Interviewer: How does a small protein hold a surface where arginines and a lysine sit among greasy side chains? That is the problem at this site on bacterial tRNA-specific adenosine deaminase.

The target sequence is: MSFMREALREAELAMEAGDVPVGAVVVMNGLVVGRGRNVRELTGDPLGHAEMVAIRDACSALGTWRLDGASLYVTLEPCVMCAGAILQCRISEVHFALRDPKAGAVGSLYDVLRDPRQPFRCRVHQGEMRDRSAALLRGFFEGLRGAGQAVGV

The starting minibinder, 69 residues long, is: MKIKPNNITDEDFEELKKEYGEDVAKLFVESVKKFNKFGLKPNPEELSEYEVEEVIIAAELIHYDKYGR

Backbone model:
Amino acid sequence: MSFMREALREAELAMEAGDVPVGAVVVMNGLVVGRGRNVRELTGDPLGHAEMVAIRDACSALGTWRLDGASLYVTLEPCVMCAGAILQCRISEVHFALRDPKAGAVGSLYDVLRDPRQPFRCRVHQGEMRDRSAALLRGFFEGLRGAGQAVGV
Amino acid sequence: MKIKPNNITDEDFEELKKEYGEDVAKLFVESVKKFNKFGLKPNPEELSEYEVEEVIIAAELIHYDKYGR
Repeated sequence: MSFMREALREAELAMEAGDVPVGAVVVMNGLVVGRGRNVRELTGDPLGHAEMVAIRDACSALGTWRLDGASLYVTLEPCVMCAGAILQCRISEVHFALRDPKAGAVGSLYDVLRDPRQPFRCRVHQGEMRDRSAALLRGFFEGLRGAGQAVGV
Repeated sequence: MKIKPNNITDEDFEELKKEYGEDVAKLFVESVKKFNKFGLKPNPEELSEYEVEEVIIAAELIHYDKYGR
């Protein structure tokens, strides 16, 4: 199973919990060392993005703030906050499935991770399982439109 | 569907409204105009079906912001 599939599984769990379906995993030496999913609605934490949760999980598991050599897989393009966190923890490589024209900071609104002024280099890959990520997000919002009439979501 | 950012027709808008609702359709148009000027790279004369989908999802993220990312 690919690591993007692992991130998508986390996104599905966010959807089941009533949050926007975004998921992420941190990978070190071919092993998942951190997992995260969007928990902003669930926890009331404005920083509760999948990437933030996965990075904190990985750092806790490894006992360090440094994730040199790690790869992050996330189902939606990182925002400015999460791109900053990626740099702060020294993640070497990012894979994202779907672009985010609203808030994306890795090629959409900004290109924070590839800015040549940054002291660290981060390799970026995009598009793996893009259609799966888009389908989860569309399905979530379609569900809100139906439920929103009845529940006021 | 394919959309020209500088020439979004009434037919384009009605199709978006029918499928996603008026509020999302309005946000799509606003987003496309903003992204065409400052956001999307490369800056195409016409959005592909994939780019249209991405902007629709972005409009939904804005519309449902109180429950979303």

Designer: It has to accommodate charge and cover nonpolar surface together, here mostly with its third helix. All the structures and binding outcomes we discuss are computed, not measured.

Interviewer: What's the binding verdict on E51D, in helix 3?

Designer: Indifferent, with no real change predicted. The glutamate has no steady partner, while the shorter aspartate forms a salt bridge to target R130. But the binder shifts, and its Y50 and E53 lose that arginine, so this looks like a trade. The starting design stays.

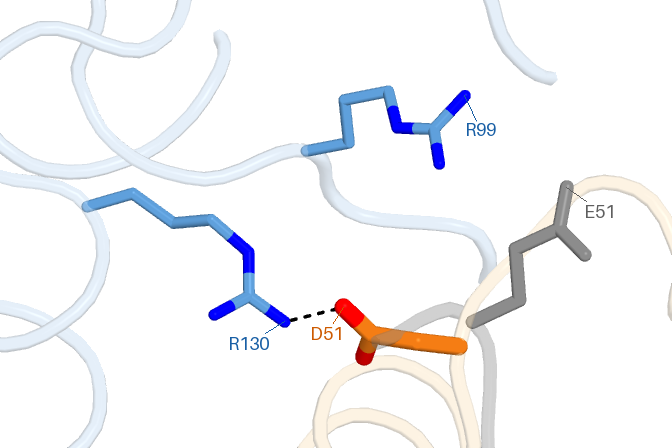
E51D near target R99 and R130, with the old side chain gray, the new one orange and target residues blue. Throughout, dashed lines are the polar contacts of just the one model drawn; the text counts only contacts that most of the models share.

Interviewer: Would the E54Q candidate lose grip on the target?

Designer: Yes, its predicted grip loosens. Binder E54, on helix 3, rests against target R99 and P101 and pairs with the charges of R99 and R130. Glutamine is similar in size but neutral, and the candidate has no reliable placement, suggesting that the charge matters.

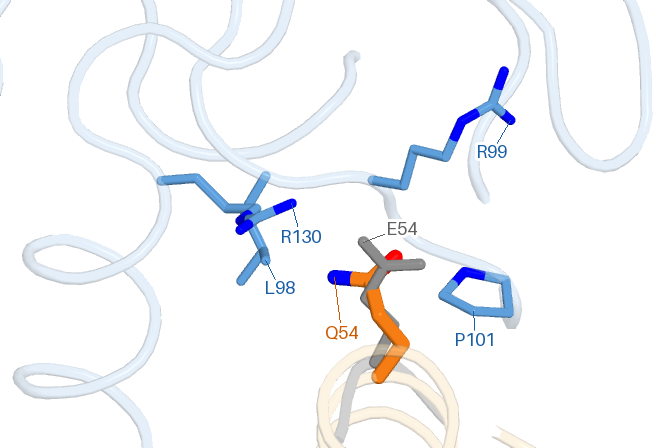
E54Q with target L98, R99, P101 and R130.

Interviewer: What is the impact of I57K on binding strength?

Designer: Predicted strength decreases. Binder I57, on the same helix, nestles against target A134, L137 and R138. With lysine the docking is uncertain, plausibly because a positive charge suits neither a nonpolar patch nor the neighboring arginine.

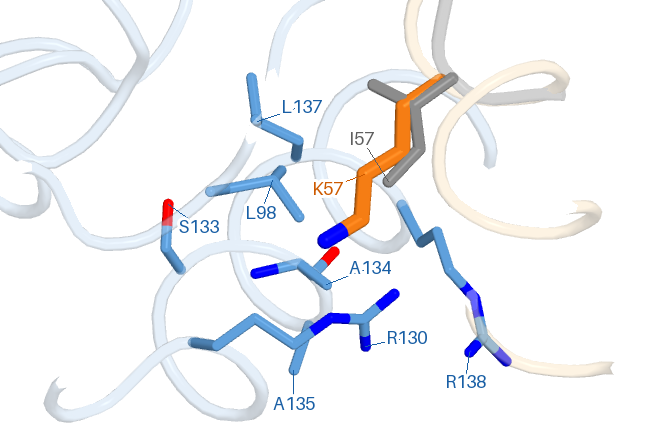
I57K laid onto the earlier pose, with target residues including A134, L137 and R138.

Interviewer: What verdict would you give L40A+A58M?

Designer: Neutral; modelled binding is flat, and neither mutation is kept. Binder loop residue 40 loses a faint contact with target R99, while methionine on helix 3 meets target P101 and K102, as alanine does. The pose shifts, with gains and losses elsewhere that may cancel.

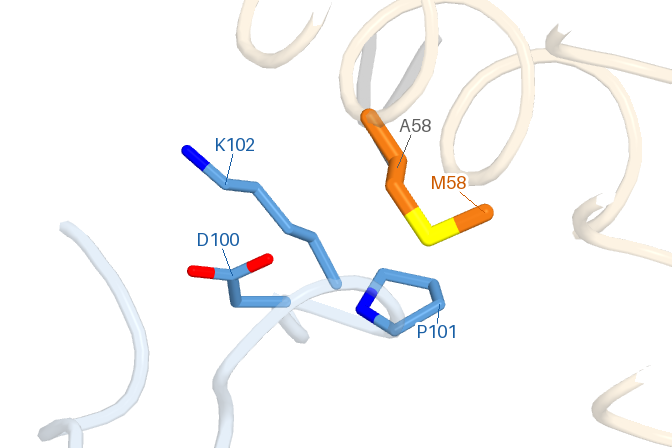
A58M beside target D100, P101 and K102.

Interviewer: What's the binding outcome of E53D+L61Q, both in helix 3?

Designer: A predicted reduction. Binder E53 bridges to target R130 and R138, and L61 lies against target K102 and F141. Shortening the acid or making the leucine polar could each hurt, but the candidate has no dependable pose and the two effects can't be separated.

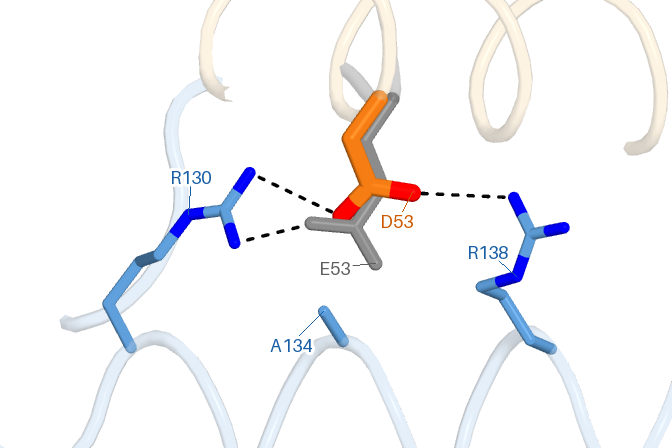
E53D with target R130, A134 and R138.

Interviewer: And the binding verdict on E53D+E54K?

Designer: Unfavorable: weaker binding is expected. The original acids together pair with target R99, R130 and R138. One is now shorter and the other positive, and no clear docking emerges. Repulsion is a reasonable guess, consistent with E54Q in pointing to a need for negative charge.

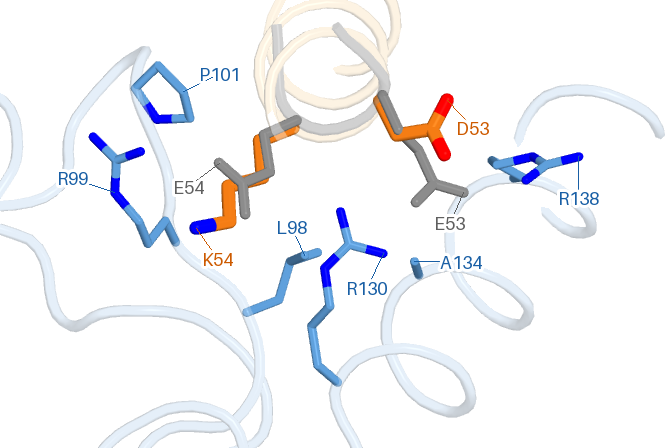
E53D+E54K laid onto the earlier pose, near target R99, P101, R130 and R138.

Interviewer: Would A58Q+R69M loosen the binder's grip?

Designer: No, the predicted grip stays about the same. Glutamine keeps alanine's contacts and adds target D100. At the binder's tail, R69 touches target V20, V22, H49 and L76 and pairs with target E51, whereas methionine, in a shifted pose, only grazes target L144. Those tail contacts seem replaceable, but the starting design stays.

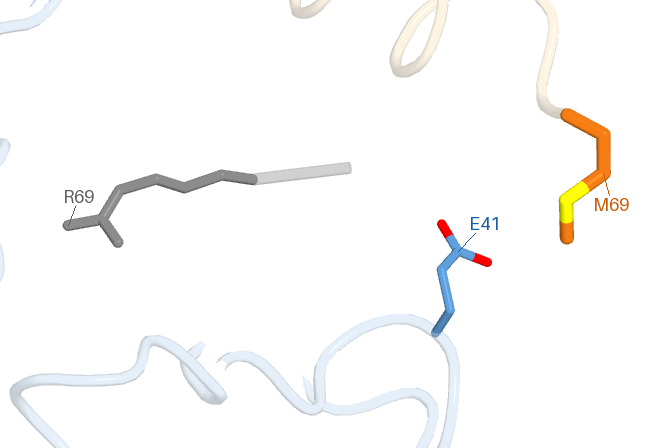
R69M near target E41, with the old binder laid onto the new pose.

Interviewer: How does I57F affect binding strength?

Designer: Computed strength decreases, and the binder's placement becomes uncertain. Phenylalanine is nonpolar, but its ring may not fit where isoleucine meets target A134, L137 and R138. Together with I57K, this suggests that both shape and greasiness count here.

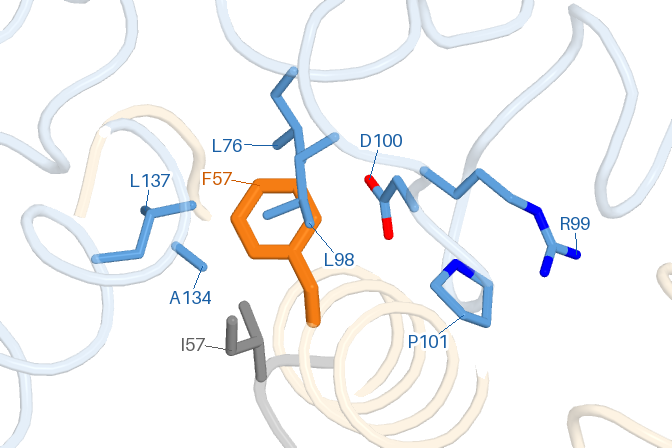
I57F laid onto the earlier pose, with target residues including L98, P101, A134 and L137.

Interviewer: What verdict would you give Y64D+R69F?

Designer: Neutral; predicted binding is level, so neither is kept. On helix 3, Y64 covers target F141 and L144, while aspartate keeps only F141 and sits near the like charge of target E41. The pose shifts and binder F69 covers target F141, L144 and R145, perhaps compensating.

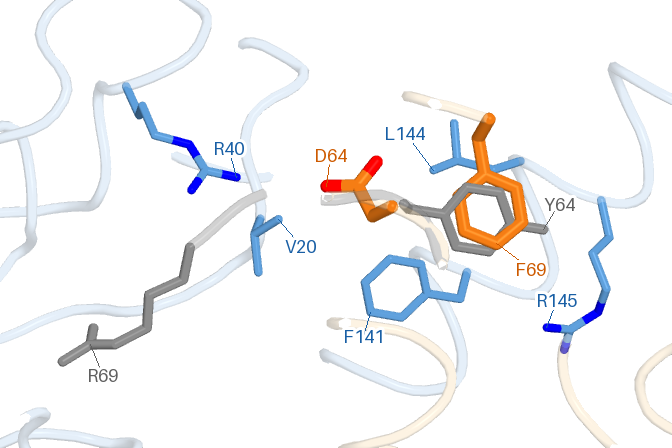
Y64D+R69F with target V20, R40, F141, L144 and R145, the old binder laid onto the new pose.

Interviewer: What's the binding outcome of S31Q+Y64M?

Designer: A large predicted improvement, making this the best design so far. On helix 2, serine has no steady contact, while glutamine just reaches target P101 and K102. Methionine lies against target V20, E41, F140 and F141. The binder also shifts, its L40 forming a backbone hydrogen bond with target S108. This candidate alone can't tell us which mutation is responsible.

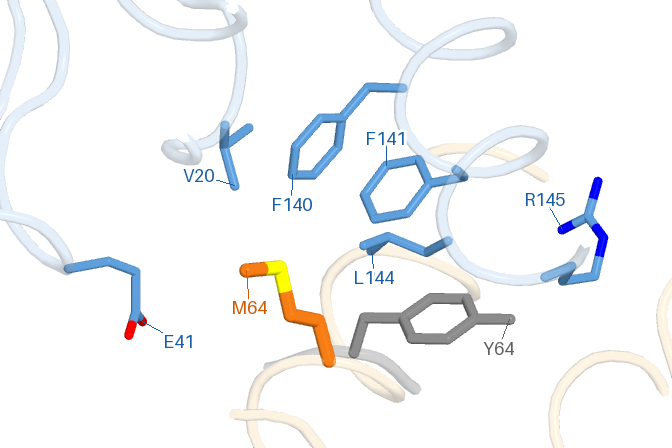
Y64M among target V20, E41, F140, F141, L144 and R145.

Interviewer: With those two carried forward, what's the verdict on E60A?

Designer: Unfavorable: weaker modelled binding. Either side chain at this helix 3 position touches target F141, but only glutamate forms a salt bridge with target R145. Losing that pair is the likely cost.

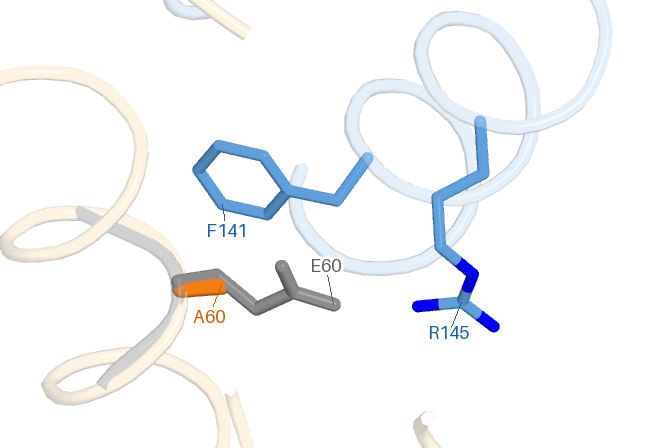
E60A beside target F141 and R145.

Interviewer: Would an L40D candidate lose grip?

Designer: Yes, its grip is expected to loosen. In the current pose, this loop leucine lies along target G107 through D111. Aspartate makes no lasting contact there, and the backbone hydrogen bond goes too. A charged group probably prefers water to that surface.

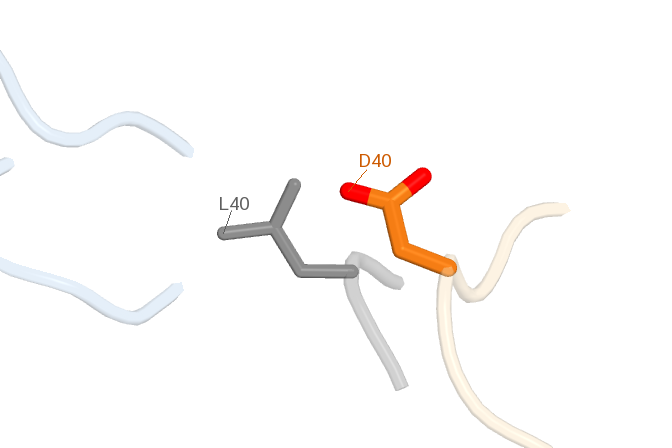
L40D with the old binder laid onto the new pose and no target residue close enough to draw.

Interviewer: What impact does Y20W, in helix 1, have?

Designer: Predicted binding strength decreases. Tyrosine skims target R145, and tryptophan skims both R138 and R145, which explains little. Elsewhere the binder gains contacts around target P101 but loses some with G107 and S108, so the larger ring may act indirectly.

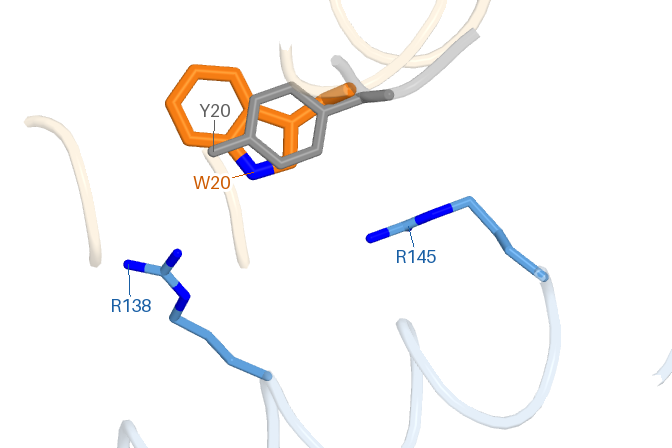
Y20W near target R138 and R145.

Interviewer: What verdict would you give M64Y?

Designer: Favorable; computed binding goes up, and this becomes the best design so far. Tyrosine keeps methionine's partners and adds target L144, probably because its broad ring covers the patch better. Binder Q31 also settles against target K102. The design now differs from the start only by S31Q, which isolates that mutation as a source of large predicted gain.

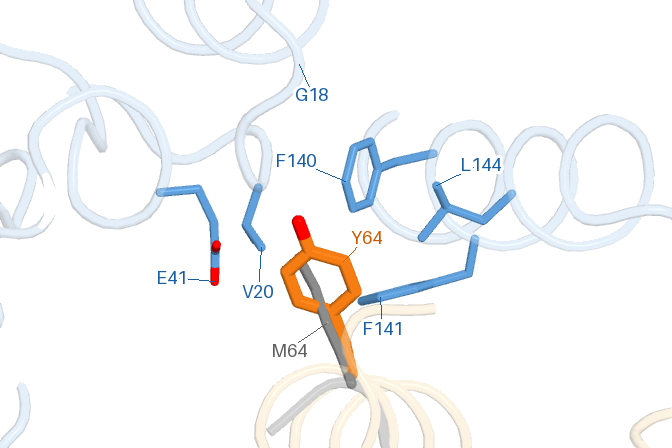
M64Y among target G18, V20, E41, F140, F141 and L144.

Interviewer: What's the binding outcome of G39I+E60S?

Designer: A large predicted reduction. Serine loses the salt bridge to target R145, as alanine does. Isoleucine only brushes target S108, and replacing a flexible glycine may strain the binder's loop, where L40 loses target G107. Both mutations could contribute.

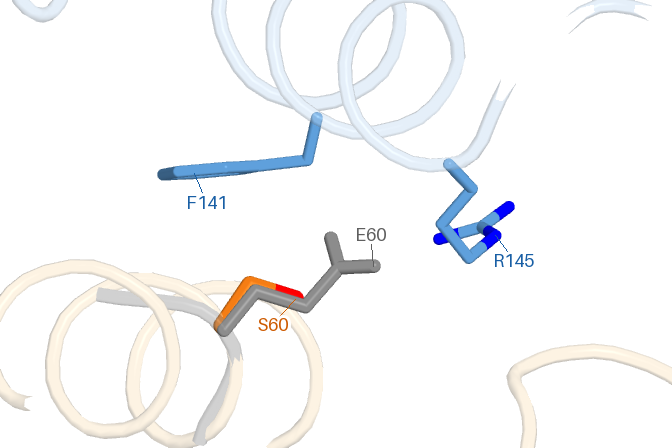
E60S beside target F141 and R145.

Interviewer: What's the binding verdict on Y50D+V55I, in helix 3?

Designer: Unfavorable: weaker binding is predicted. Aspartate keeps the backbone hydrogen bond to target R130 and adds a salt bridge, while isoleucine meets target P101 more fully than valine. However, the new acid sits near target D131, and the pose shifts, costing binder Q31, L40 and Y64 some contacts. Those costs may outweigh the local gains.

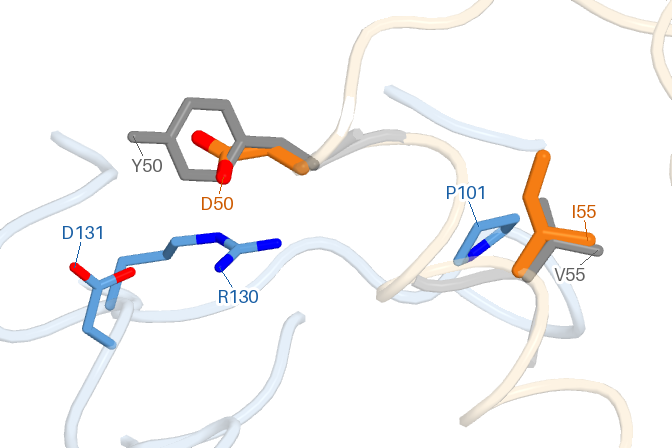
Y50D+V55I with target P101, R130 and D131.

Interviewer: Would F35L+K41L lose grip on the target?

Designer: No, its predicted grip tightens, and both mutations are kept. On helix 2, F35 rests on target P101 and S108, whereas leucine only grazes P101 and L109. Binder loop residue 41 has no steady contact either way, so direct contacts don't explain the gain. Neighbors may benefit: binder Q31 hydrogen-bonds to the backbone of target P101, V55 meets that proline, and D65 pairs with target K102, although binder L40 loses its backbone hydrogen bond.

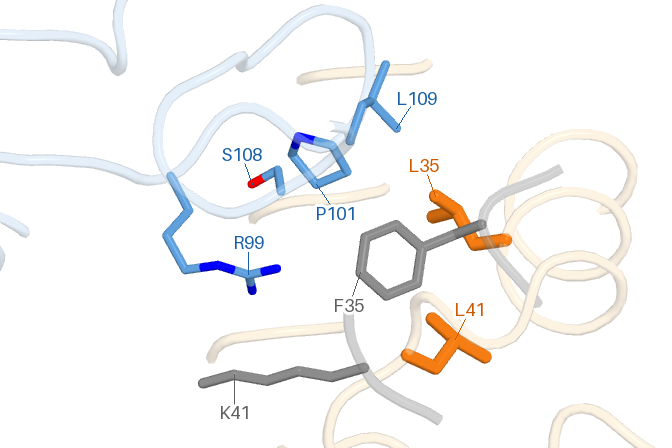
F35L+K41L with target R99, P101, S108 and L109.

Interviewer: Which design is best overall?

Designer: The one carrying S31Q+F35L+K41L. It is predicted to bind far better than the start, with a confidently modelled interface.

Its sequence is: MKIKPNNITDEDFEELKKEYGEDVAKLFVEQVKKLNKFGLLPNPEELSEYEVEEVIIAAELIHYDKYGR

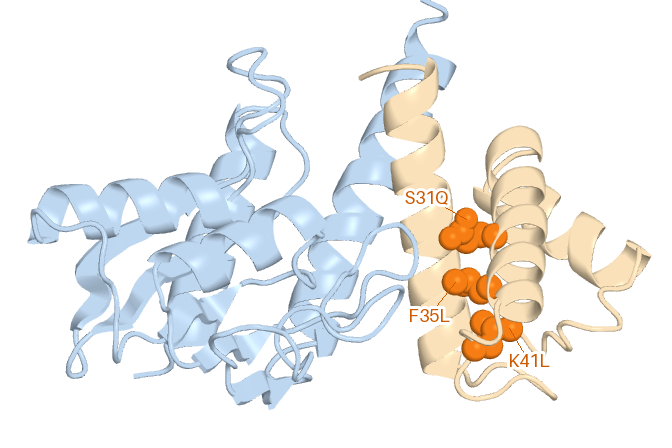
The final complex, with the target pale blue, the binder pale orange and side chains that differ from the start as orange spheres.

Interviewer: So what does this target want from a binder?

Designer: The predictions favor a helix with acids flanking a nonpolar face. Binder E53 and E54 pair with the target's R99, R130 and R138, E60 with its R145, and D65 with its R40 and K102. Between them, binder I57 fits against target A134 and L137, while binder A58, L61 and I62 together cover target P101, K102 and F141. At binder position 64, tyrosine does better than methionine on the patch around target F140 and L144.

Away from that helix, they favor glutamine at 31, within reach of target P101, leucine at 40 against target L109, and leucines at 35 and 41, judged only as a pair. They disfavor removing the charge at 54 or 60, lysine or phenylalanine at 57, aspartate at 40 and tryptophan at 20.